Target, a universal stress protein from Bacilli: MSVYQHILVALDGSDQSEKAFHEAVRIAKEEQATLYLATIINDAEFTTSPFSFEELYDLEKHKSEEMLTGKAKQASEIGVKTVKKIVELGSPKRYLANTISENYAIDLIVLGATGRGAIQRTLIGSTTDYVVNHALCNVLVVR

Starting binder, a nanobody: QVQLQESGGGLVQAGGSLRLSCAASGNRDLRSIMGWYRQAPGKEREFVAAITRLGATLYADSVKGRFTISRDNAKNTVYLQMNSLKPEDTAVYYCASNLRDYWGQGTQVTVSS

Backbone model:
Amino acid sequence: MSVYQHILVALDGSDQSEKAFHEAVRIAKEEQATLYLATIINDAEFTTSPFSFEELYDLEKHKSEEMLTGKAKQASEIGVKTVKKIVELGSPKRYLANTISENYAIDLIVLGATGRGAIQRTLIGSTTDYVVNHALCNVLVVR
Amino acid sequence: QVQLQESGGGLVQAGGSLRLSCAASGNRDLRSIMGWYRQAPGKEREFVAAITRLGATLYADSVKGRFTISRDNAKNTVYLQMNSLKPEDTAVYYCASNLRDYWGQGTQVTVSS
């Protein structure tokens, strides 16, 4: 009997999120679950200097979509039958802990421990810490 | 609070190169857009280059093709490779994180003719 049906993994381009992705794929394949690949573009202030916030945001959005398309291809090639991509502008904490998990009935959230390097691999990133403490479903932190 | 430390400035002849570094430290909060600004004597601070978390870049027209911004997320460090330097590039260069509220102390770049 499947334990998980809707698995969310957050991807930010870091090595830690890459490890989380591979673990999420493994679980989603075994459980025959839907895998949701999410990148949340933080809406923290962009510079308003001589270039527009919109141009830089559009570039980052495009890179996010390319990354998630590549990751979705990898997941499908490994054997995950249903993969969905999510790119949102907003608070990563709120979107991962609440908005996405409620909207898609997420029953497992898979996160990297931190986006920092090896020296700080024993630290938990602030987004991961928040999700662990506020999410209403199981959270798997991959080190 | 994020703390920023610039380094790598100095005196260089026109046509030369310098590489600036900006090390970021602070709490566990999210990585932000990083950028470089510069201010020449008697002029307003102007944008030079920016890089996003995923590596998207944007450059001021005056430096396109000569300057390259990059980041090493593992080290929380942003770099500005400055090639083909001109006397007009003489300025104090500032690293910026999360934009308006977080600036470094600046590093002087002087390009002699």

The site combines helical target residues, including E45, F46 and the stretch from E55 to M67, with loops carrying D12, P50, F51, F53 and R116 to Q120. Numbering is sequential along each chain and follows no antibody scheme. All structures and outcomes here come from comparing computed models, and none is measured. Each mutant is made from, and compared with, the parent sequence, the best nanobody so far.

What does L58→G do in CDR2, where the leucine rests against target F51 and E55? It is predicted to weaken binding, and the mutant has no reliable placement. Glycine has no side chain, so the likely cost is lost nonpolar contact with the F51 ring.

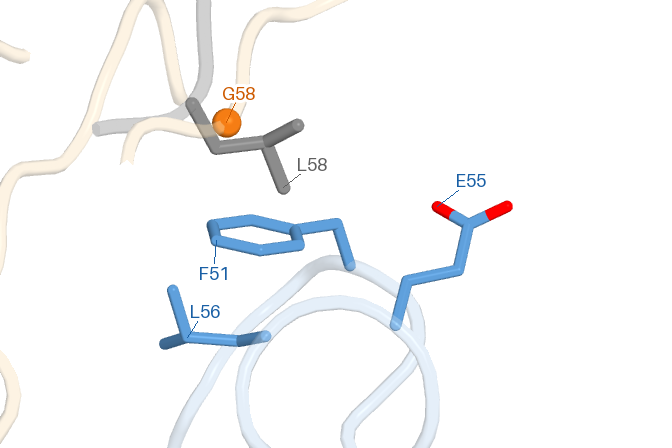
L58→G near target F51, E55 and L56, with the old side chain gray, the new one orange and target residues blue. The close-ups each come from a single predicted structure, whose polar contacts are dashed; the description keeps to bonds found in a majority of the models.

What about R28→I, at a CDR1 position with no lasting target contact? Predicted binding is essentially unchanged, and the parent sequence stays. Isoleucine finds no steady partner either, which may be why the charge matters little.

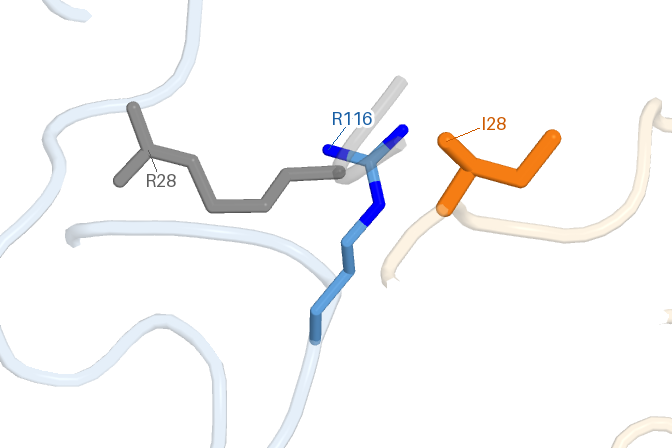
R28→I near target R116, with the old binder superposed on the new pose.

How does L30→R + L58→N fare, when L30 in CDR1 has no steady contact and L58 meets target F51 and E55? The pair is predicted to weaken binding greatly. No dependable complex emerges. Polar asparagine is plausibly a poor neighbor for F51, although R30 may share the blame.

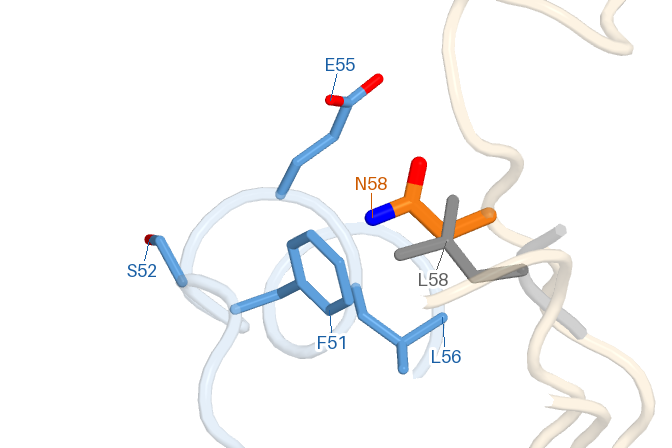
L58→N near target F51, E55 and L56.

A50 in CDR2 only grazes target F51 and L56, so what follows from A50→F? A large weakening of binding is predicted, with no settled pose. The neighbors are hydrophobic, but the space probably cannot hold another ring.

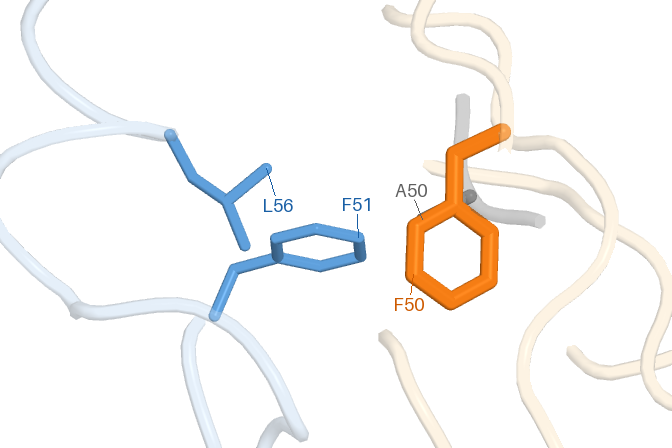
A50→F near target F51 and L56.

What happens with A56→S, where the CDR2 alanine lies against target L59 and K63? Binding is predicted to stay about level, and the replacement is not kept. Serine keeps L59 and hydrogen-bonds to E60, while a shifted pose brings binder F47 and L58 against target F53. A small polar group seems tolerable here.

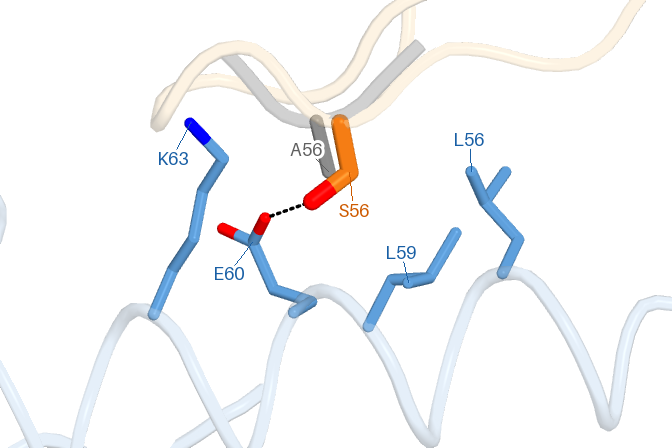
A56→S near target L59, E60 and K63.

What is the effect of R53→E + L54→G + L99→I? In CDR2, R53 lies against target D12 and hydrogen-bonds to its backbone, while L54 contacts E60, K63, S64 and M67. L99 in CDR3 skims target E45 and T47. The mutant is predicted to weaken binding, and its placement is uncertain. Glutamate could repel D12 and glycine removes a broad contact, but their effects cannot be separated.

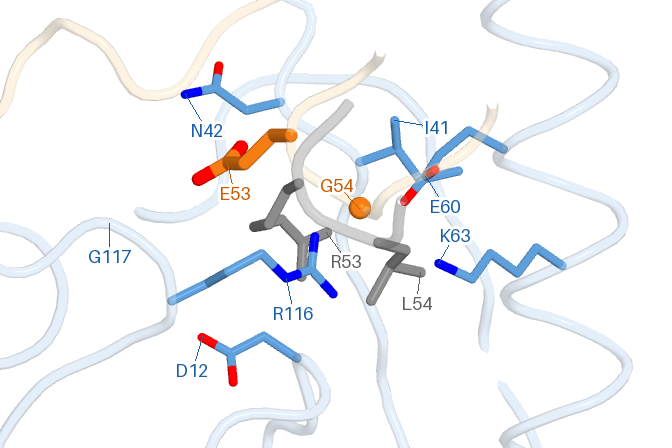
L54→G + R53→E near target D12, E60, K63 and R116.

How does R28→S + M34→Q + R53→M compare? Neither CDR1 residue holds a steady contact, and R53 sits against target D12. This mutant is predicted to strengthen binding and becomes the parent sequence. S28 brushes target G117 to I119, and Q34 has no stable partner. M53 contacts D12 and R116, with backbone hydrogen bonds to E60 and R116. Less positive charge near target R116 might help, but no one replacement can be credited.

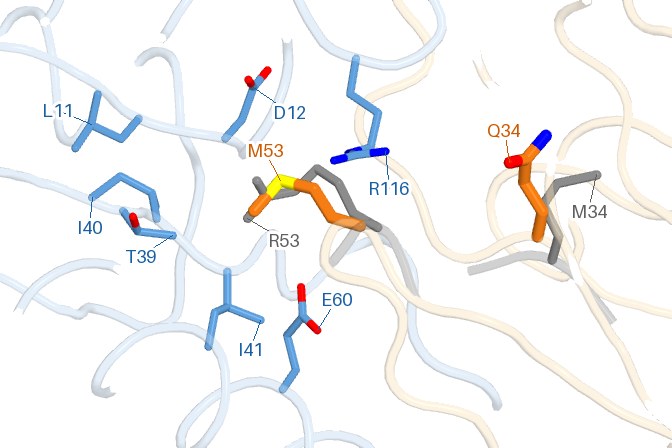
R53→M + M34→Q near target D12, E60 and R116.

What comes of L30→G + L54→R + A56→V? Binder L30 now touches target G117 and I119, L54 spans E60 to M67, and A56 meets L59 and K63. The combination is predicted to weaken binding. R54 gains a salt bridge to E60 and a hydrogen bond to S64 but gives up M67, and V56 adds contact with E60. G30 loses its partners, and as the pose shifts, binder M53 leaves target D12 and R116. The lost nonpolar contacts may outweigh the new polar ones.

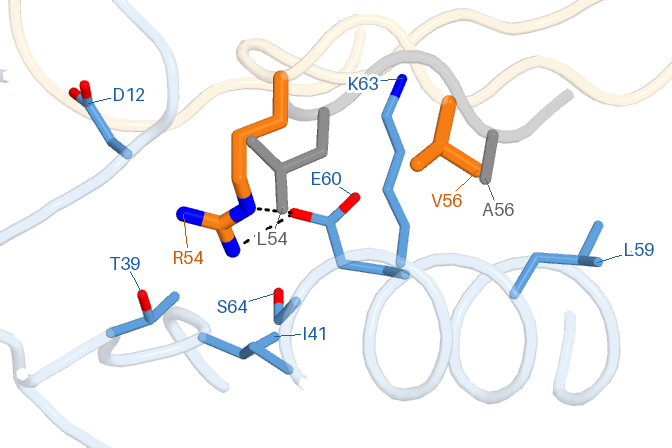
L54→R + A56→V near target L59, E60, K63 and S64.

What does L54→N do alone, at the leucine that covers target E60, K63, S64 and M67? It is predicted to weaken binding sharply. Asparagine hydrogen-bonds to E60 and S64 but misses M67, and the pose moves, separating binder L30 from target G117 and binder M53 from target D12. The residues are similar in size, so leucine's hydrophobic surface is probably what counts.

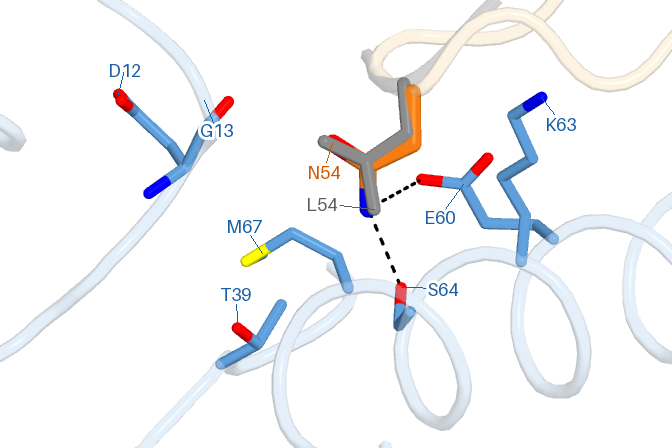
L54→N near target E60, K63, S64 and M67.

How does the interface respond to I33→R + L54→H + G55→E? I33 in CDR1 lies against target E45 and F46, with a backbone hydrogen bond to E45. L54 covers the helix from E60 to M67, and G55 just reaches E60 and K63. The prediction is much weaker binding, without a credible pose. Two hydrophobic side chains are gone and an acid is added near E60, and any of these could be responsible.

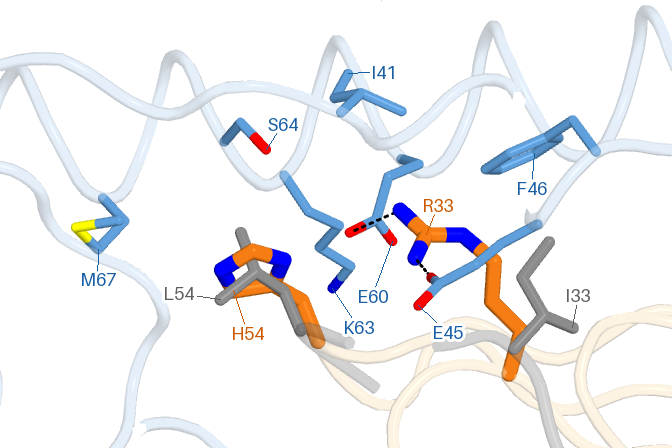
L54→H + I33→R near target E45, F46, E60 and M67.

And R31→N + I33→K + T52→K? R31 in CDR1 lightly touches target N42 and E45, I33 meets E45 and F46, and T52 in CDR2 contacts L56 and hydrogen-bonds to E60. Together they are predicted to weaken binding severely, leaving the pose unresolved. Despite the nearby glutamates, long charged lysines may fit badly against F46 and L56.

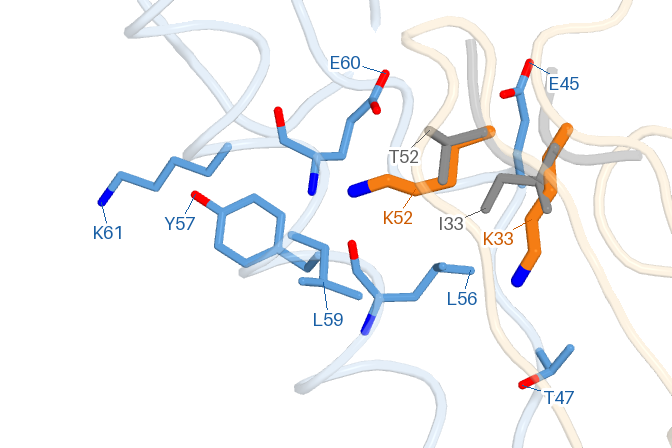
T52→K + I33→K near target E45, L56 and E60, with the mutant superposed on the earlier pose.

What does M53→R do, restoring arginine where methionine contacts target D12 and R116 and bonds through its backbone to E60 and R116? It is predicted to strengthen binding and is carried forward. R53 lies against D12, whose negative charge may suit it. The pose shifts, bringing binder I33 to target F51 and framework Y37 to target P50, where it hydrogen-bonds to the backbone. The earlier gain therefore probably came from R28→S, M34→Q or both.

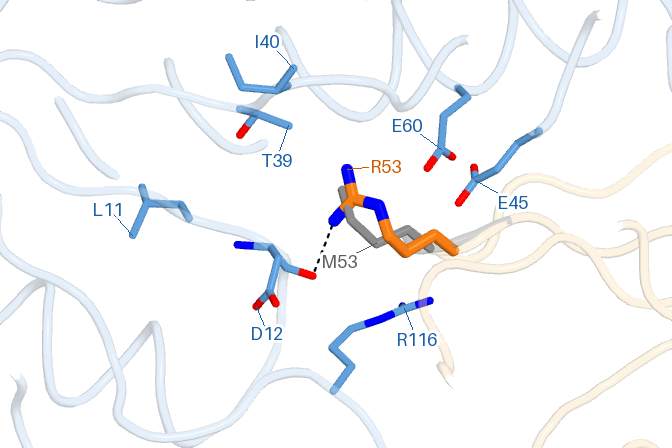
M53→R near target D12, E60 and R116.

What about N98→S + L99→S in CDR3? N98 touches target E45 and hydrogen-bonds to its backbone, while L99 has no regular partner. The pair is predicted to strengthen binding and joins the parent sequence. S98 still touches E45, without the hydrogen bond, and S99 makes no steady contact. These contacts do not explain the gain.

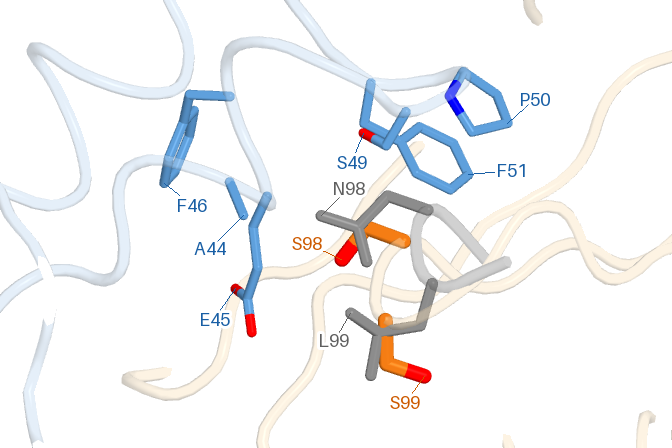
N98→S + L99→S near target E45, P50 and F51.

How does A56→F + S97→I turn out, with A56 against target L59 and K63, and S97 in CDR3 at the edge of target P50 and F51? Much weaker binding is predicted, and no trustworthy pose is found. Both replacements add bulk, so crowding at either position is plausible.

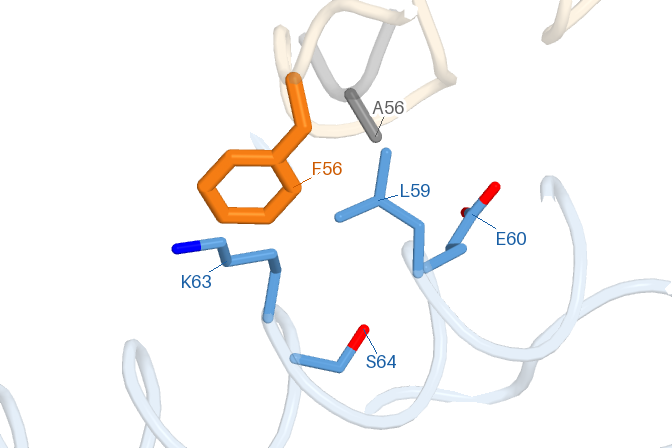
A56→F near target L59, E60 and K63.

What does A56→Y do by itself, beside the same L59 and K63? It is predicted to weaken binding greatly. Tyrosine keeps both neighbors and hydrogen-bonds to the K63 backbone, but binder L54 loses its contact with target K63 and its backbone bond to E60. The ring seems to displace L54, which would fit the phenylalanine mutant too.

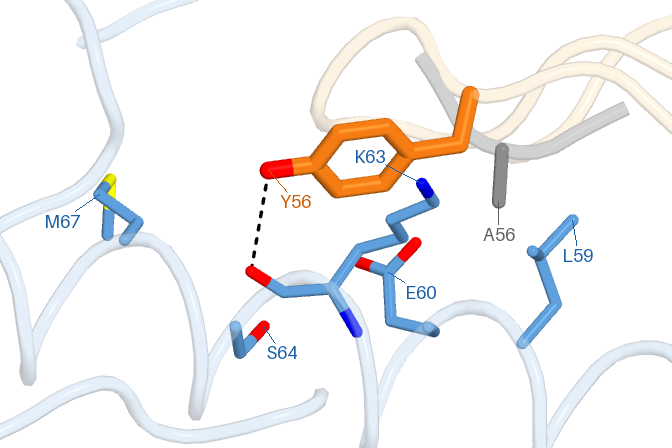
A56→Y near target L59, E60, K63 and M67.

What follows from L30→G + S98→N, when L30 touches target I119 and S98 touches target E45? This mutant is predicted to weaken binding. N98 stays against E45, while G30 makes no lasting contact. Losing I119 is a plausible cost, though undoing the serine at 98 could also matter.

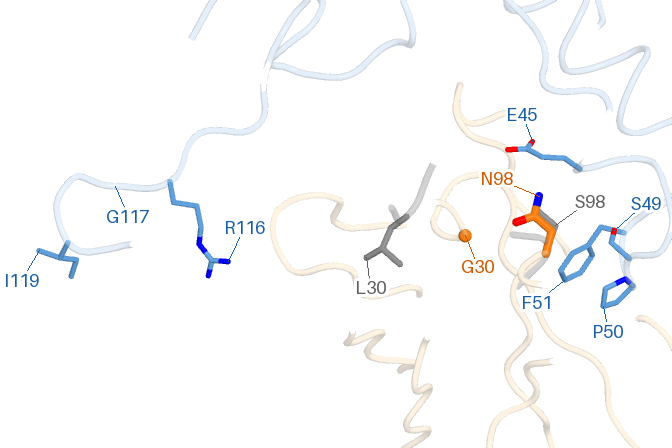
S98→N + L30→G near target E45, G117 and I119.

How does G26→M + Q34→W + T52→Y perform? In CDR1, G26 grazes target I119 and Q34 grazes target F51, while T52 meets L56 and hydrogen-bonds to E60. The three are predicted to weaken binding substantially. M26 and W34 remain marginal contacts. Y52 reaches target I41, F46 and E60 but loses L56 and the hydrogen bond, a possible cause that this mutant does not isolate.

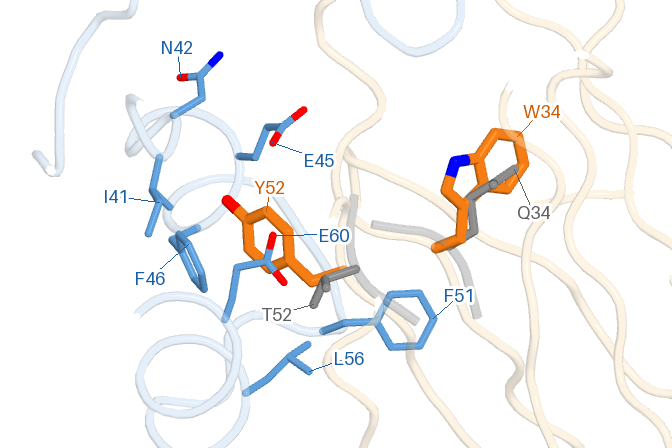
T52→Y + Q34→W near target F46, F51, L56 and E60.

The best design carries R28→S + M34→Q + N98→S + L99→S. It is predicted to bind far more strongly than the starting nanobody, with a confidently modelled interface.

Its sequence: QVQLQESGGGLVQAGGSLRLSCAASGNSDLRSIQGWYRQAPGKEREFVAAITRLGATLYADSVKGRFTISRDNAKNTVYLQMNSLKPEDTAVYYCASSSRDYWGQGTQVTVSS

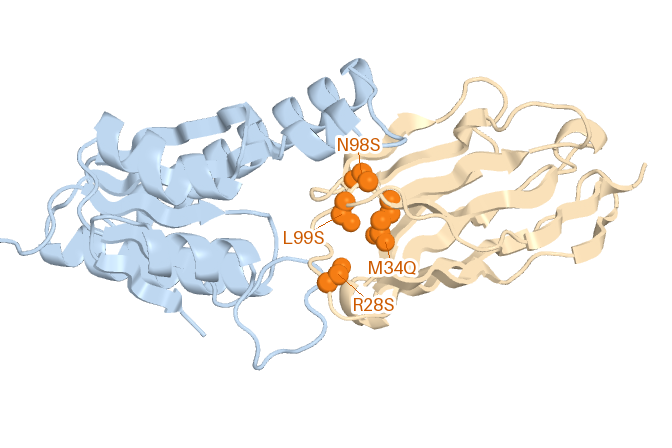
The final complex, with the target pale blue, the binder pale orange and side chains that differ from the start as orange spheres.

The predictions favor a binder that covers this target's nonpolar patches with closely fitting side chains. Binder L54 against the helix from E60 to M67 and L58 near E55 and L56 have the most direct support. Binder I33, Y37, F47 and W103 cover target F46, P50, F51 and F53 between them, and L30 meets target I119. Polar contacts complete the interface, with binder T52 bonding to target E60, D29 to S126, and R53, preferred over methionine, lying against D12.

The models also favor small residues at binder positions 50 and 56 and, as pairs, S28 with Q34 and serines at 98 and 99. They disfavor aromatic rings at 50 or 56 and glycine or polar residues in place of L54 or L58. Long charged residues at 33 or 52 look risky too, although they appear only in combinations. An extra hydrogen bond or salt bridge is not expected to repay the loss of a well-fitted hydrophobic contact.